User: The target is the bacterial putative cytoplasmic protein YjbR: MFFKIGGKIFMLSSELRGVPFINLKSDPQKSLLNQQIYPSIKPGYHMNKKHWISVYPGEEISEALLRDLINDSWNLVVDGLAKRDQKRLRPDSTVNQ

The starting nanobody, numbered sequentially along its chain, is: EVQLVESGGGVVQPGGSLRLSCAASGSTSSIFITYWYRQAAGIERELIATINSDGRTHYVDSVKGRFTISRDNSENTMYLQMNSLRAEDTGLYYCAASTARGFIVKHYWGQGTLVTVSS

Modelled complex:
Amino acid sequence: MFFKIGGKIFMLSSELRGVPFINLKSDPQKSLLNQQIYPSIKPGYHMNKKHWISVYPGEEISEALLRDLINDSWNLVVDGLAKRDQKRLRPDSTVNQ
Amino acid sequence: EVQLVESGGGVVQPGGSLRLSCAASGSTSSIFITYWYRQAAGIERELIATINSDGRTHYVDSVKGRFTISRDNSENTMYLQMNSLRAEDTGLYYCAASTARGFIVKHYWGQGTLVTVSS
């Protein structure tokens, strides 16, 4: 199941061999840290592994942590939409030097 | 299970204002994002406003600056304040919610409330 904001995916809900998991967008540096801290957080399954994580069930994954990770993904996607809108409003003639 | 019930639709003149409500009941603590959609006759349902669990909002360009989504967690109610209404805002307005519990994610719809903007 895909969840989108502004036409962009911010969350994928699926299962692997009967185990549910959630793919989320993540800042690359936070992603690496979280993967080191939390065994149930892995590089994105069938997603860009630099920018995406997969969160699997585990005792270390609290409801509060999961909510924070979902919100982070949503915010990252929305922030990207805002940058895209800003770029469309600017003249394009001199920025690409 | 989550049930969503919209209210506040009606007939209003161009330039007028209307406030829609969406009351949530059931397993509401699992809601992580809520939405307003609208559907005009002959058109696909359009997402117009979203609010996430930390209160951040997003709007489509056609309603930005005119519509405000908000939430009252103590009443499990979401609102859509619609100002400067136009004829093209006429349509059926739906609230929706996404829930996450035990890594199971679900999406729920309300029944819709009709908004008619006419002179």
């Amino acid at each position: 199941m895909f969840f989108k904001i502004g036409g962009k995916i911010f969350m994928l809900s699926s299962e692997l061999r009967g185990v549910p998991f959630i793919n989320l967008k993540s800042d690359p540096q936070k992603s690496l840290l979280n993967q080191q801290i939390y065994p149930s957080i892995k590089p994105g399954y069938h997603m860009n592994k630099k920018h995406w994580i997969s969160v699997y069930p585990g005792e270390e994954i609290s409801e509060a942590l999961l909510r924070d990770l979902i919100n982070d993904s949503w915010n990252l996607v929305v922030d990207g939409l805002a940058k895209r809108d800003q770029k469309r409003l600017r003249p394009d003639s001199t920025v690409n030097q | 299970e989550v049930q969503l019930v919209e209210s506040g639709g009606g007939v209003v003149q161009p330039g007028g204002s209307l406030r829609l409500s969406c009351a949530a009941s059931g397993s509401t603590s699992s809601i992580f994002i809520t939405y307003w959609y609208r559907q005009a006759a002959g058109i696909e349902r359009e997402l117009i406003a979203t609010i996430n669990s930390d209160g951040r909002t997003h709007y489509v360009d056609s309603v930005k600056g005119r519509f405000t989504i908000s939430r009252d967690n103590s009443e499990n109610t979401m609102y859509l304040q619609m100002n400067s209404l136009r004829a093209e805002d006429t349509g059926l307005y739906y609230c929706a919610a996404s829930t996450a519990r035990g890594f199971i994610v679900k999406h729920y719809w309300g029944q819709g409330t009709l908004v008619t903007v006419s002179s």

Expert: All structures and binding outcomes discussed here are computational predictions, not measurements.

User: What does A100L do in the binder's CDR3, where the alanine only grazes target E63 and I70?

Expert: It is predicted to be helpful and becomes the baseline, the best design so far. Leucine rests against L66 and I70 on a target helix, although binder S98 loses its packing on target F3. The longer side chain probably covers hydrophobic surface that alanine can hardly reach.

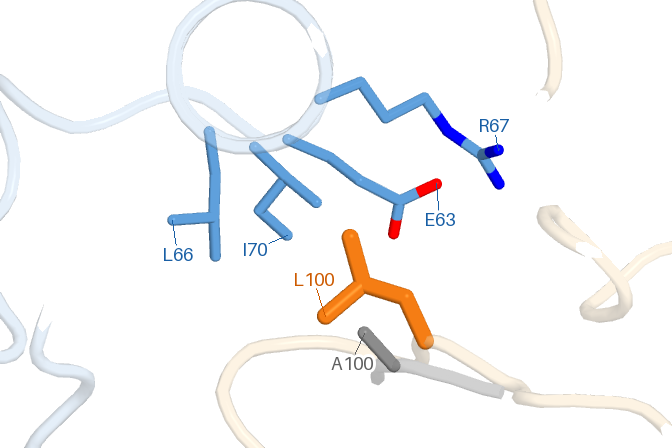
A100L beside target E63, L66, R67 and I70, with the old side chain gray, the new one orange and target residues blue. In every panel, a dashed line is a polar contact in that particular model; a bond that most other predictions lack is treated as absent in the text.

User: What about T50I/R56W in CDR2? Both original residues lie against target W74, and R56 also contacts and hydrogen-bonds to target N75.

Expert: The pair is predicted to be harmful, so the baseline stays. I50 still meets W74, but W56 only leans on N75, with no hydrogen bond. Binder H58, V105 and H107 also lose contacts. The added bulk may shift the interface, though neither substitution can be blamed alone.

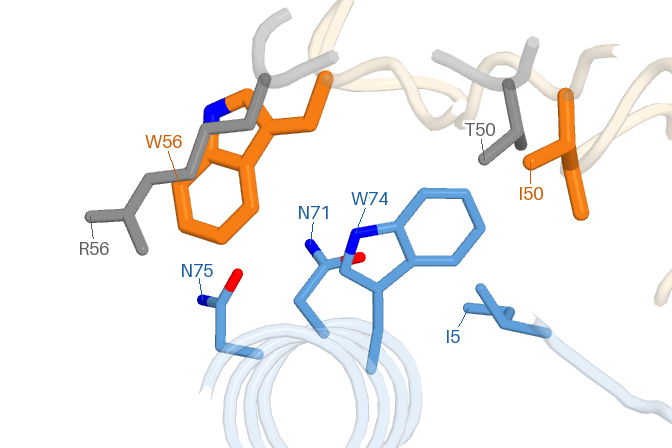
T50I/R56W with target I5, N71, W74 and N75.

User: Binder S53 in CDR2 hydrogen-bonds to target N71. How does S53I fare?

Expert: This mutant is predicted to be harmless, but brings no gain and is not kept. Isoleucine gives up the bond and only brushes target R67 and N71, which suggests that the bond contributes little.

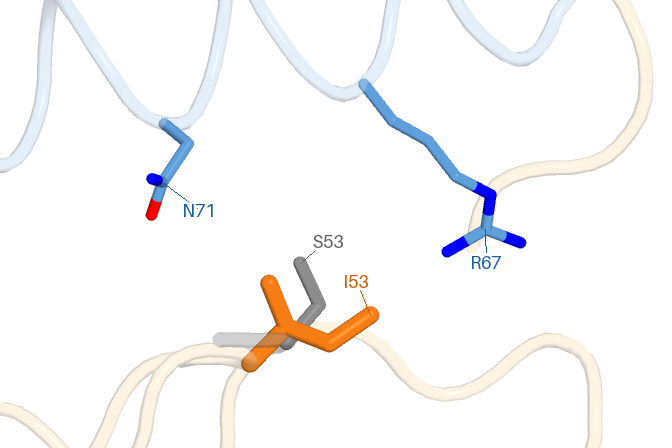
S53I near target R67 and N71.

User: And H107F, where the CDR3 histidine sits against target F3?

Expert: The prediction is a harmless exchange, leaving the baseline as it is. Phenylalanine contacts the same strand residue, so one ring seems to serve about as well as the other.

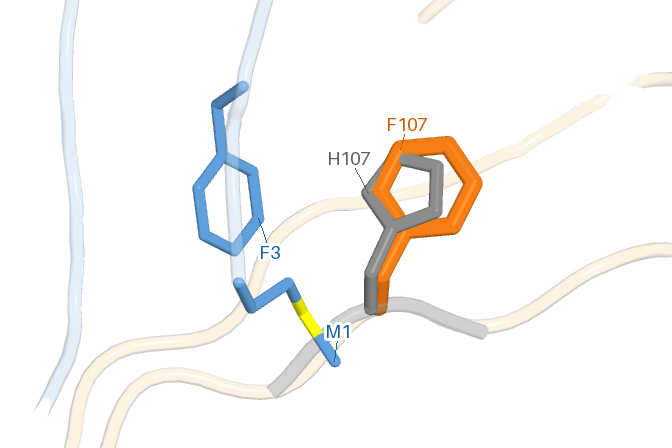
H107F alongside target M1 and F3.

User: What happens with T50L alone, at the threonine touching target W74?

Expert: It is predicted to be harmful and is set aside. Leucine keeps the W74 contact, and binder S30 gains a backbone hydrogen bond to target R67. However, binder H58, V105 and H107 come away from target V78, I22 and F3, respectively. As with the mutant containing T50I, a larger residue here may disturb how the rest of the binder sits.

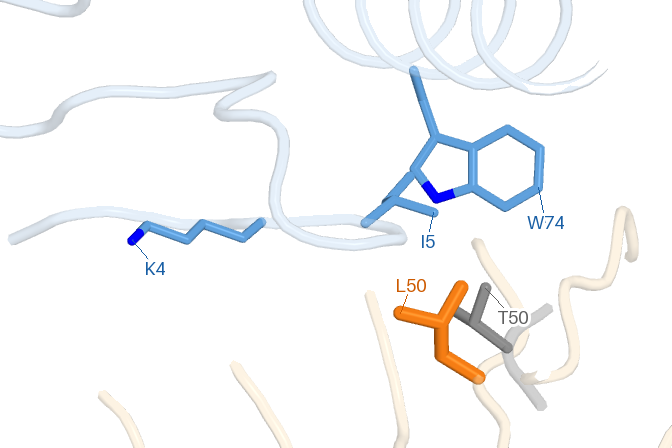
T50L with target K4, I5 and W74.

User: In CDR1, F32 rests on target I70. What does F32I do?

Expert: F32I is predicted to be helpful and joins A100L in the baseline. Isoleucine contacts target R67 as well as I70, and binder S29 gains a backbone hydrogen bond to R67. The smaller, branched side chain probably lets the loop settle closer to the helix.

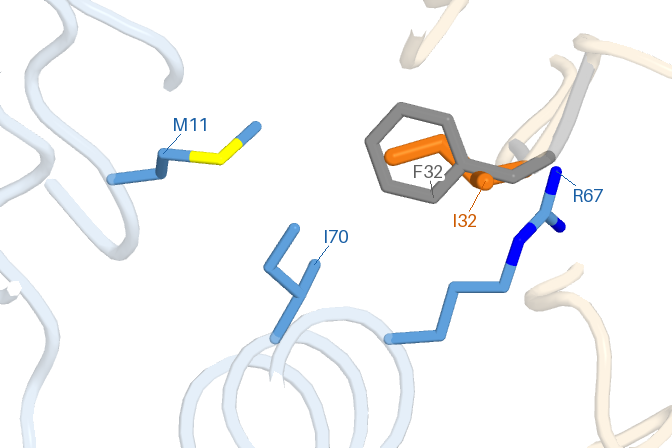
F32I beside target M11, R67 and I70.

User: How about D54N/S98D? D54 in CDR2 hydrogen-bonds to target N71, while S98 in CDR3 hardly reaches target F3.

Expert: Together they are predicted to be helpful, and both enter the baseline. N54 only skims N71, while D98 lies against F3. Framework D61 gains contact with target D85, but binder H58 leaves target I5 and W74, and binder V105 leaves target I22. Removing a negative charge near the target's acidic helix may help, as may the F3 contact, but this mutant cannot separate the two.

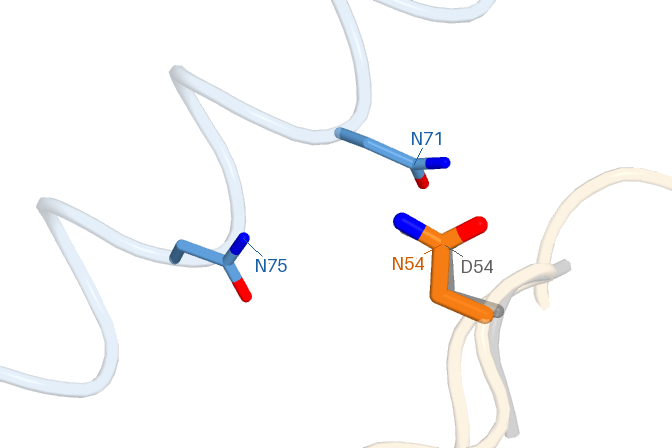
D54N near target N71 and N75.

User: N52 in CDR2 touches target W74 and hydrogen-bonds to target N75. What follows from N52D?

Expert: It is predicted to be very harmful, so N52 stays. Aspartate still touches W74 but loses the hydrogen bond, and new contacts elsewhere with target I5 and I22 do not compensate. Although similar in shape to asparagine, its side chain cannot donate a hydrogen bond, and its charge is probably costly to bury beside a tryptophan.

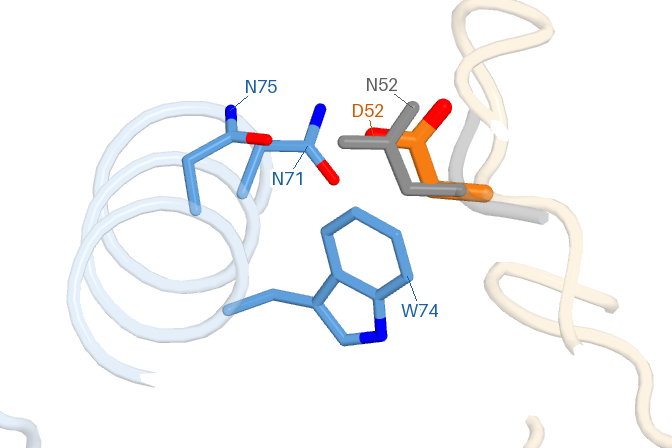
N52D with target N71, W74 and N75.

User: What about T50Q/F103K? T50 contacts target W74, and F103 in CDR3 sits among target P20, I22, V55, Y56, P57, I61 and L66.

Expert: This combination is predicted to be severely harmful and is dropped. No reliable bound arrangement emerges, so its contacts cannot be described. A charged lysine in that hydrophobic pocket is a plausible cause, but the larger residue at position 50 may also contribute.

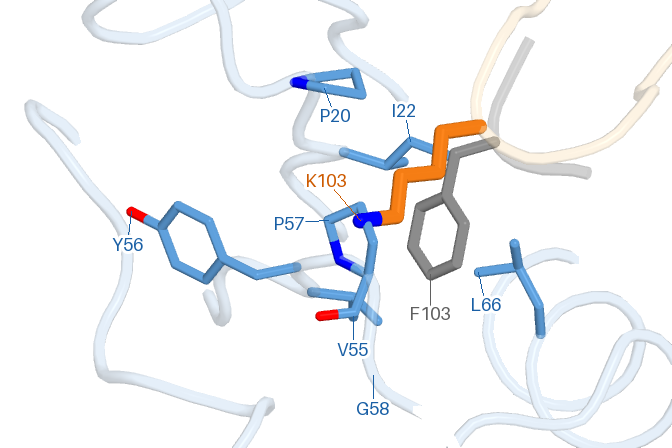
F103K laid onto the baseline's pose, among target P20, I22, V55, Y56, P57 and L66.

User: Binder D98 now lies against target F3. What does D98A do?

Expert: A harmful effect is predicted, and D98 remains. Alanine also contacts F3, while binder H58 and V105 regain their earlier partners and binder D61 leaves target D85. Aspartate is favored over alanine here, but the contacts do not explain why.

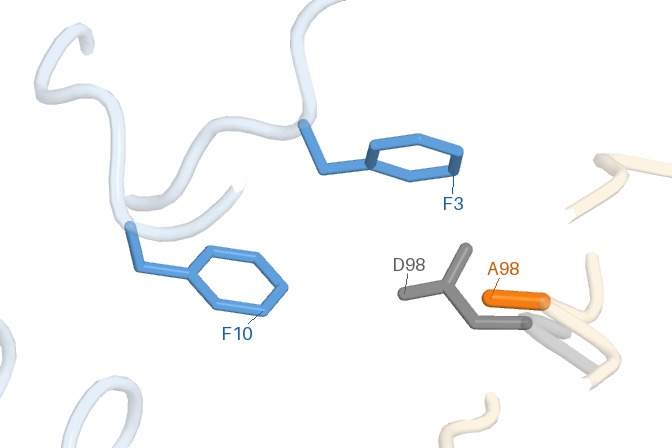
D98A beside target F3 and F10.

User: And R56A/V105T? In this baseline, R56 touches target W74 and V78, hydrogen-bonds to N75 and forms a salt bridge with D79. V105 in CDR3 covers target F3, M11 and S13.

Expert: The pair is predicted to be harmless, with no gain to carry forward. A56 keeps only W74, while T105 retains F3 and M11 and hydrogen-bonds to S13. Either the arginine's polar contacts matter little, or the threonine offsets their loss.

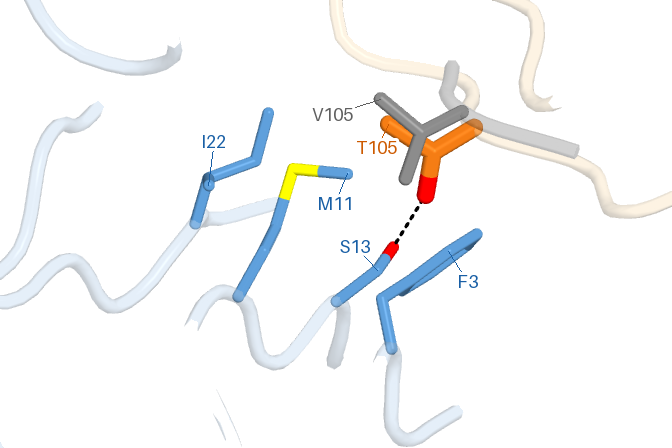
V105T with target F3, M11, S13 and I22.

User: Binder N54 makes only glancing contact with target N71. How does N54R do?

Expert: It comes out as harmless in the prediction, and the baseline is unchanged. Arginine lies along N71 and forms salt bridges with target D68 and D72. Their benefit may be cancelled by the cost of shedding water and immobilizing a long side chain.

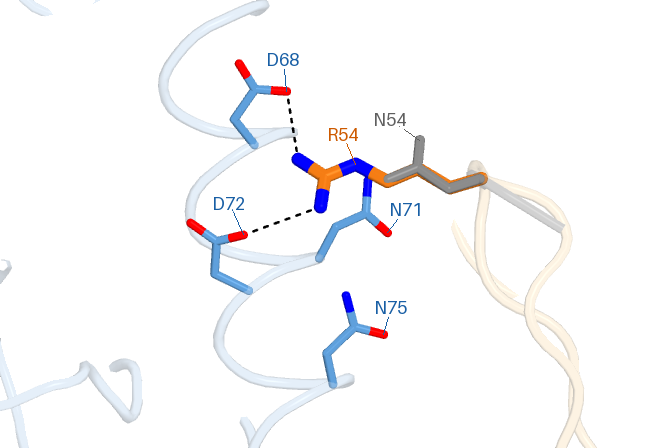
N54R near target D68, N71, D72 and N75.

User: What about R56N alone, replacing the arginine that meets target W74, N75, V78 and D79?

Expert: This substitution is predicted to be harmless, though it is not adopted. Asparagine preserves the W74 contact and the N75 hydrogen bond, but loses V78 and the salt bridge. With V105 left in place, this is more direct evidence that the salt bridge is dispensable.

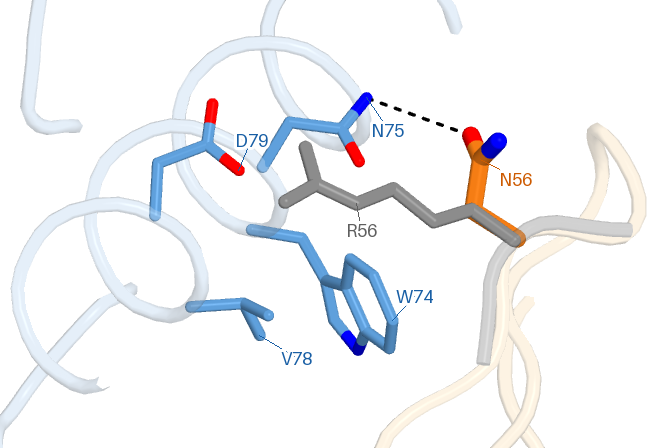
R56N alongside target W74, N75, V78 and D79.

User: And N54G, removing the side chain that skims target N71?

Expert: Glycine is predicted to be harmless, and the baseline keeps N54. Contact with N71 stays marginal, while binder V105 trades target S13 for I22. Since glycine, asparagine and arginine fare alike, size seems to matter little here.

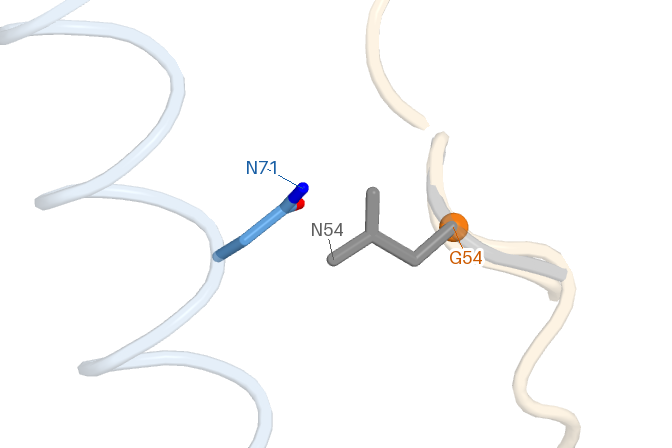
N54G beside target N71.

User: What does I33W/L100W do? I33 in CDR1 touches target F10 and W74, and L100 touches target L66 and I70.

Expert: It is predicted to be strongly harmful and is not kept. The binder can no longer be placed on the target with confidence. Tryptophan may be too bulky at one or both sites, but their effects cannot be separated.

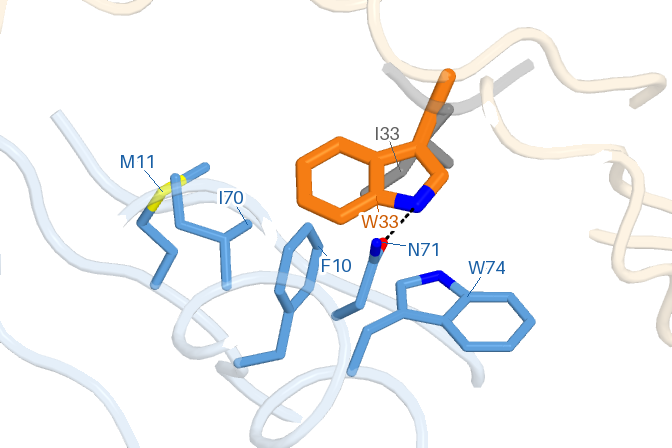
I33W with target F10, M11, I70, N71 and W74.

User: H58 in CDR2 rests against target V78 and L81. How does H58P fare?

Expert: Proline is predicted to be harmful, so H58 stays. P58 contacts target W74 and V78 but not L81. Binder L100 gains target E63, while binder D61 and V105 lose target D85 and S13, respectively. Proline restricts the backbone and lacks an amide hydrogen, which may distort this end of CDR2.

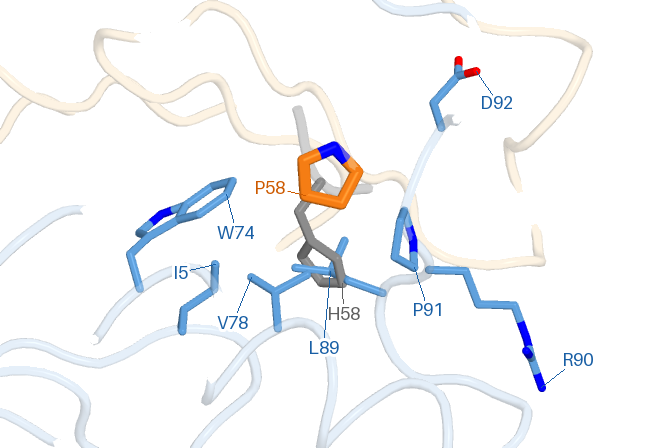
H58P near target I5, W74, V78 and L89.

User: Which design is best overall, and what does this target want from a binder?

Expert: The best carries F32I/D54N/S98D/A100L and is predicted to be far better than the start, with a confidently modelled interface. Its sequence is: EVQLVESGGGVVQPGGSLRLSCAASGSTSSIIITYWYRQAAGIERELIATINSNGRTHYVDSVKGRFTISRDNSENTMYLQMNSLRAEDTGLYYCAADTLRGFIVKHYWGQGTLVTVSS

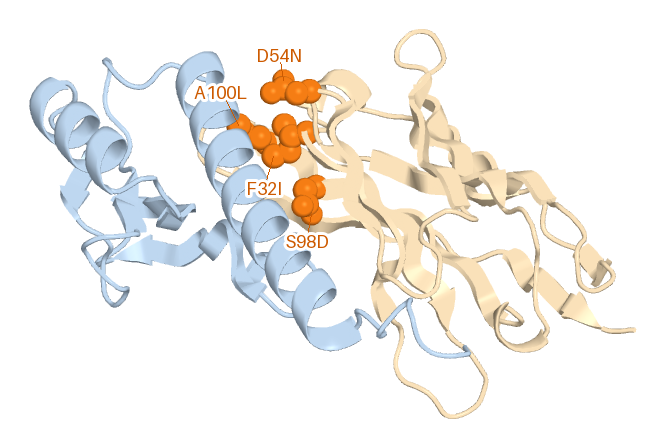
The whole final complex, with the target pale blue, the binder pale orange and side chains that differ from the start as orange spheres.

The predictions favor medium-sized aliphatic side chains against the target's hydrophobic surface: binder I32 and L100 around target I70, and binder I33 against target F10 and W74. In CDR3, they favor keeping aromatic F103 in the pocket lined by target I22, V55 and L66, a compact residue at 105 over the target's strands, and aspartate over alanine at 98. In CDR2, they favor small T50 beside target W74, neutral N52 bonding to target N75, and H58 against target V78 and L81.

Binder positions 53, 54, 56 and 107 tolerate change, and extra salt bridges from 54 bring no predicted gain. The predictions argue against a larger residue at 50, aspartate at 52 and proline at 58. Lysine at 103 and tryptophan at 33, 56 or 100 also look risky, although that evidence comes only from paired substitutions.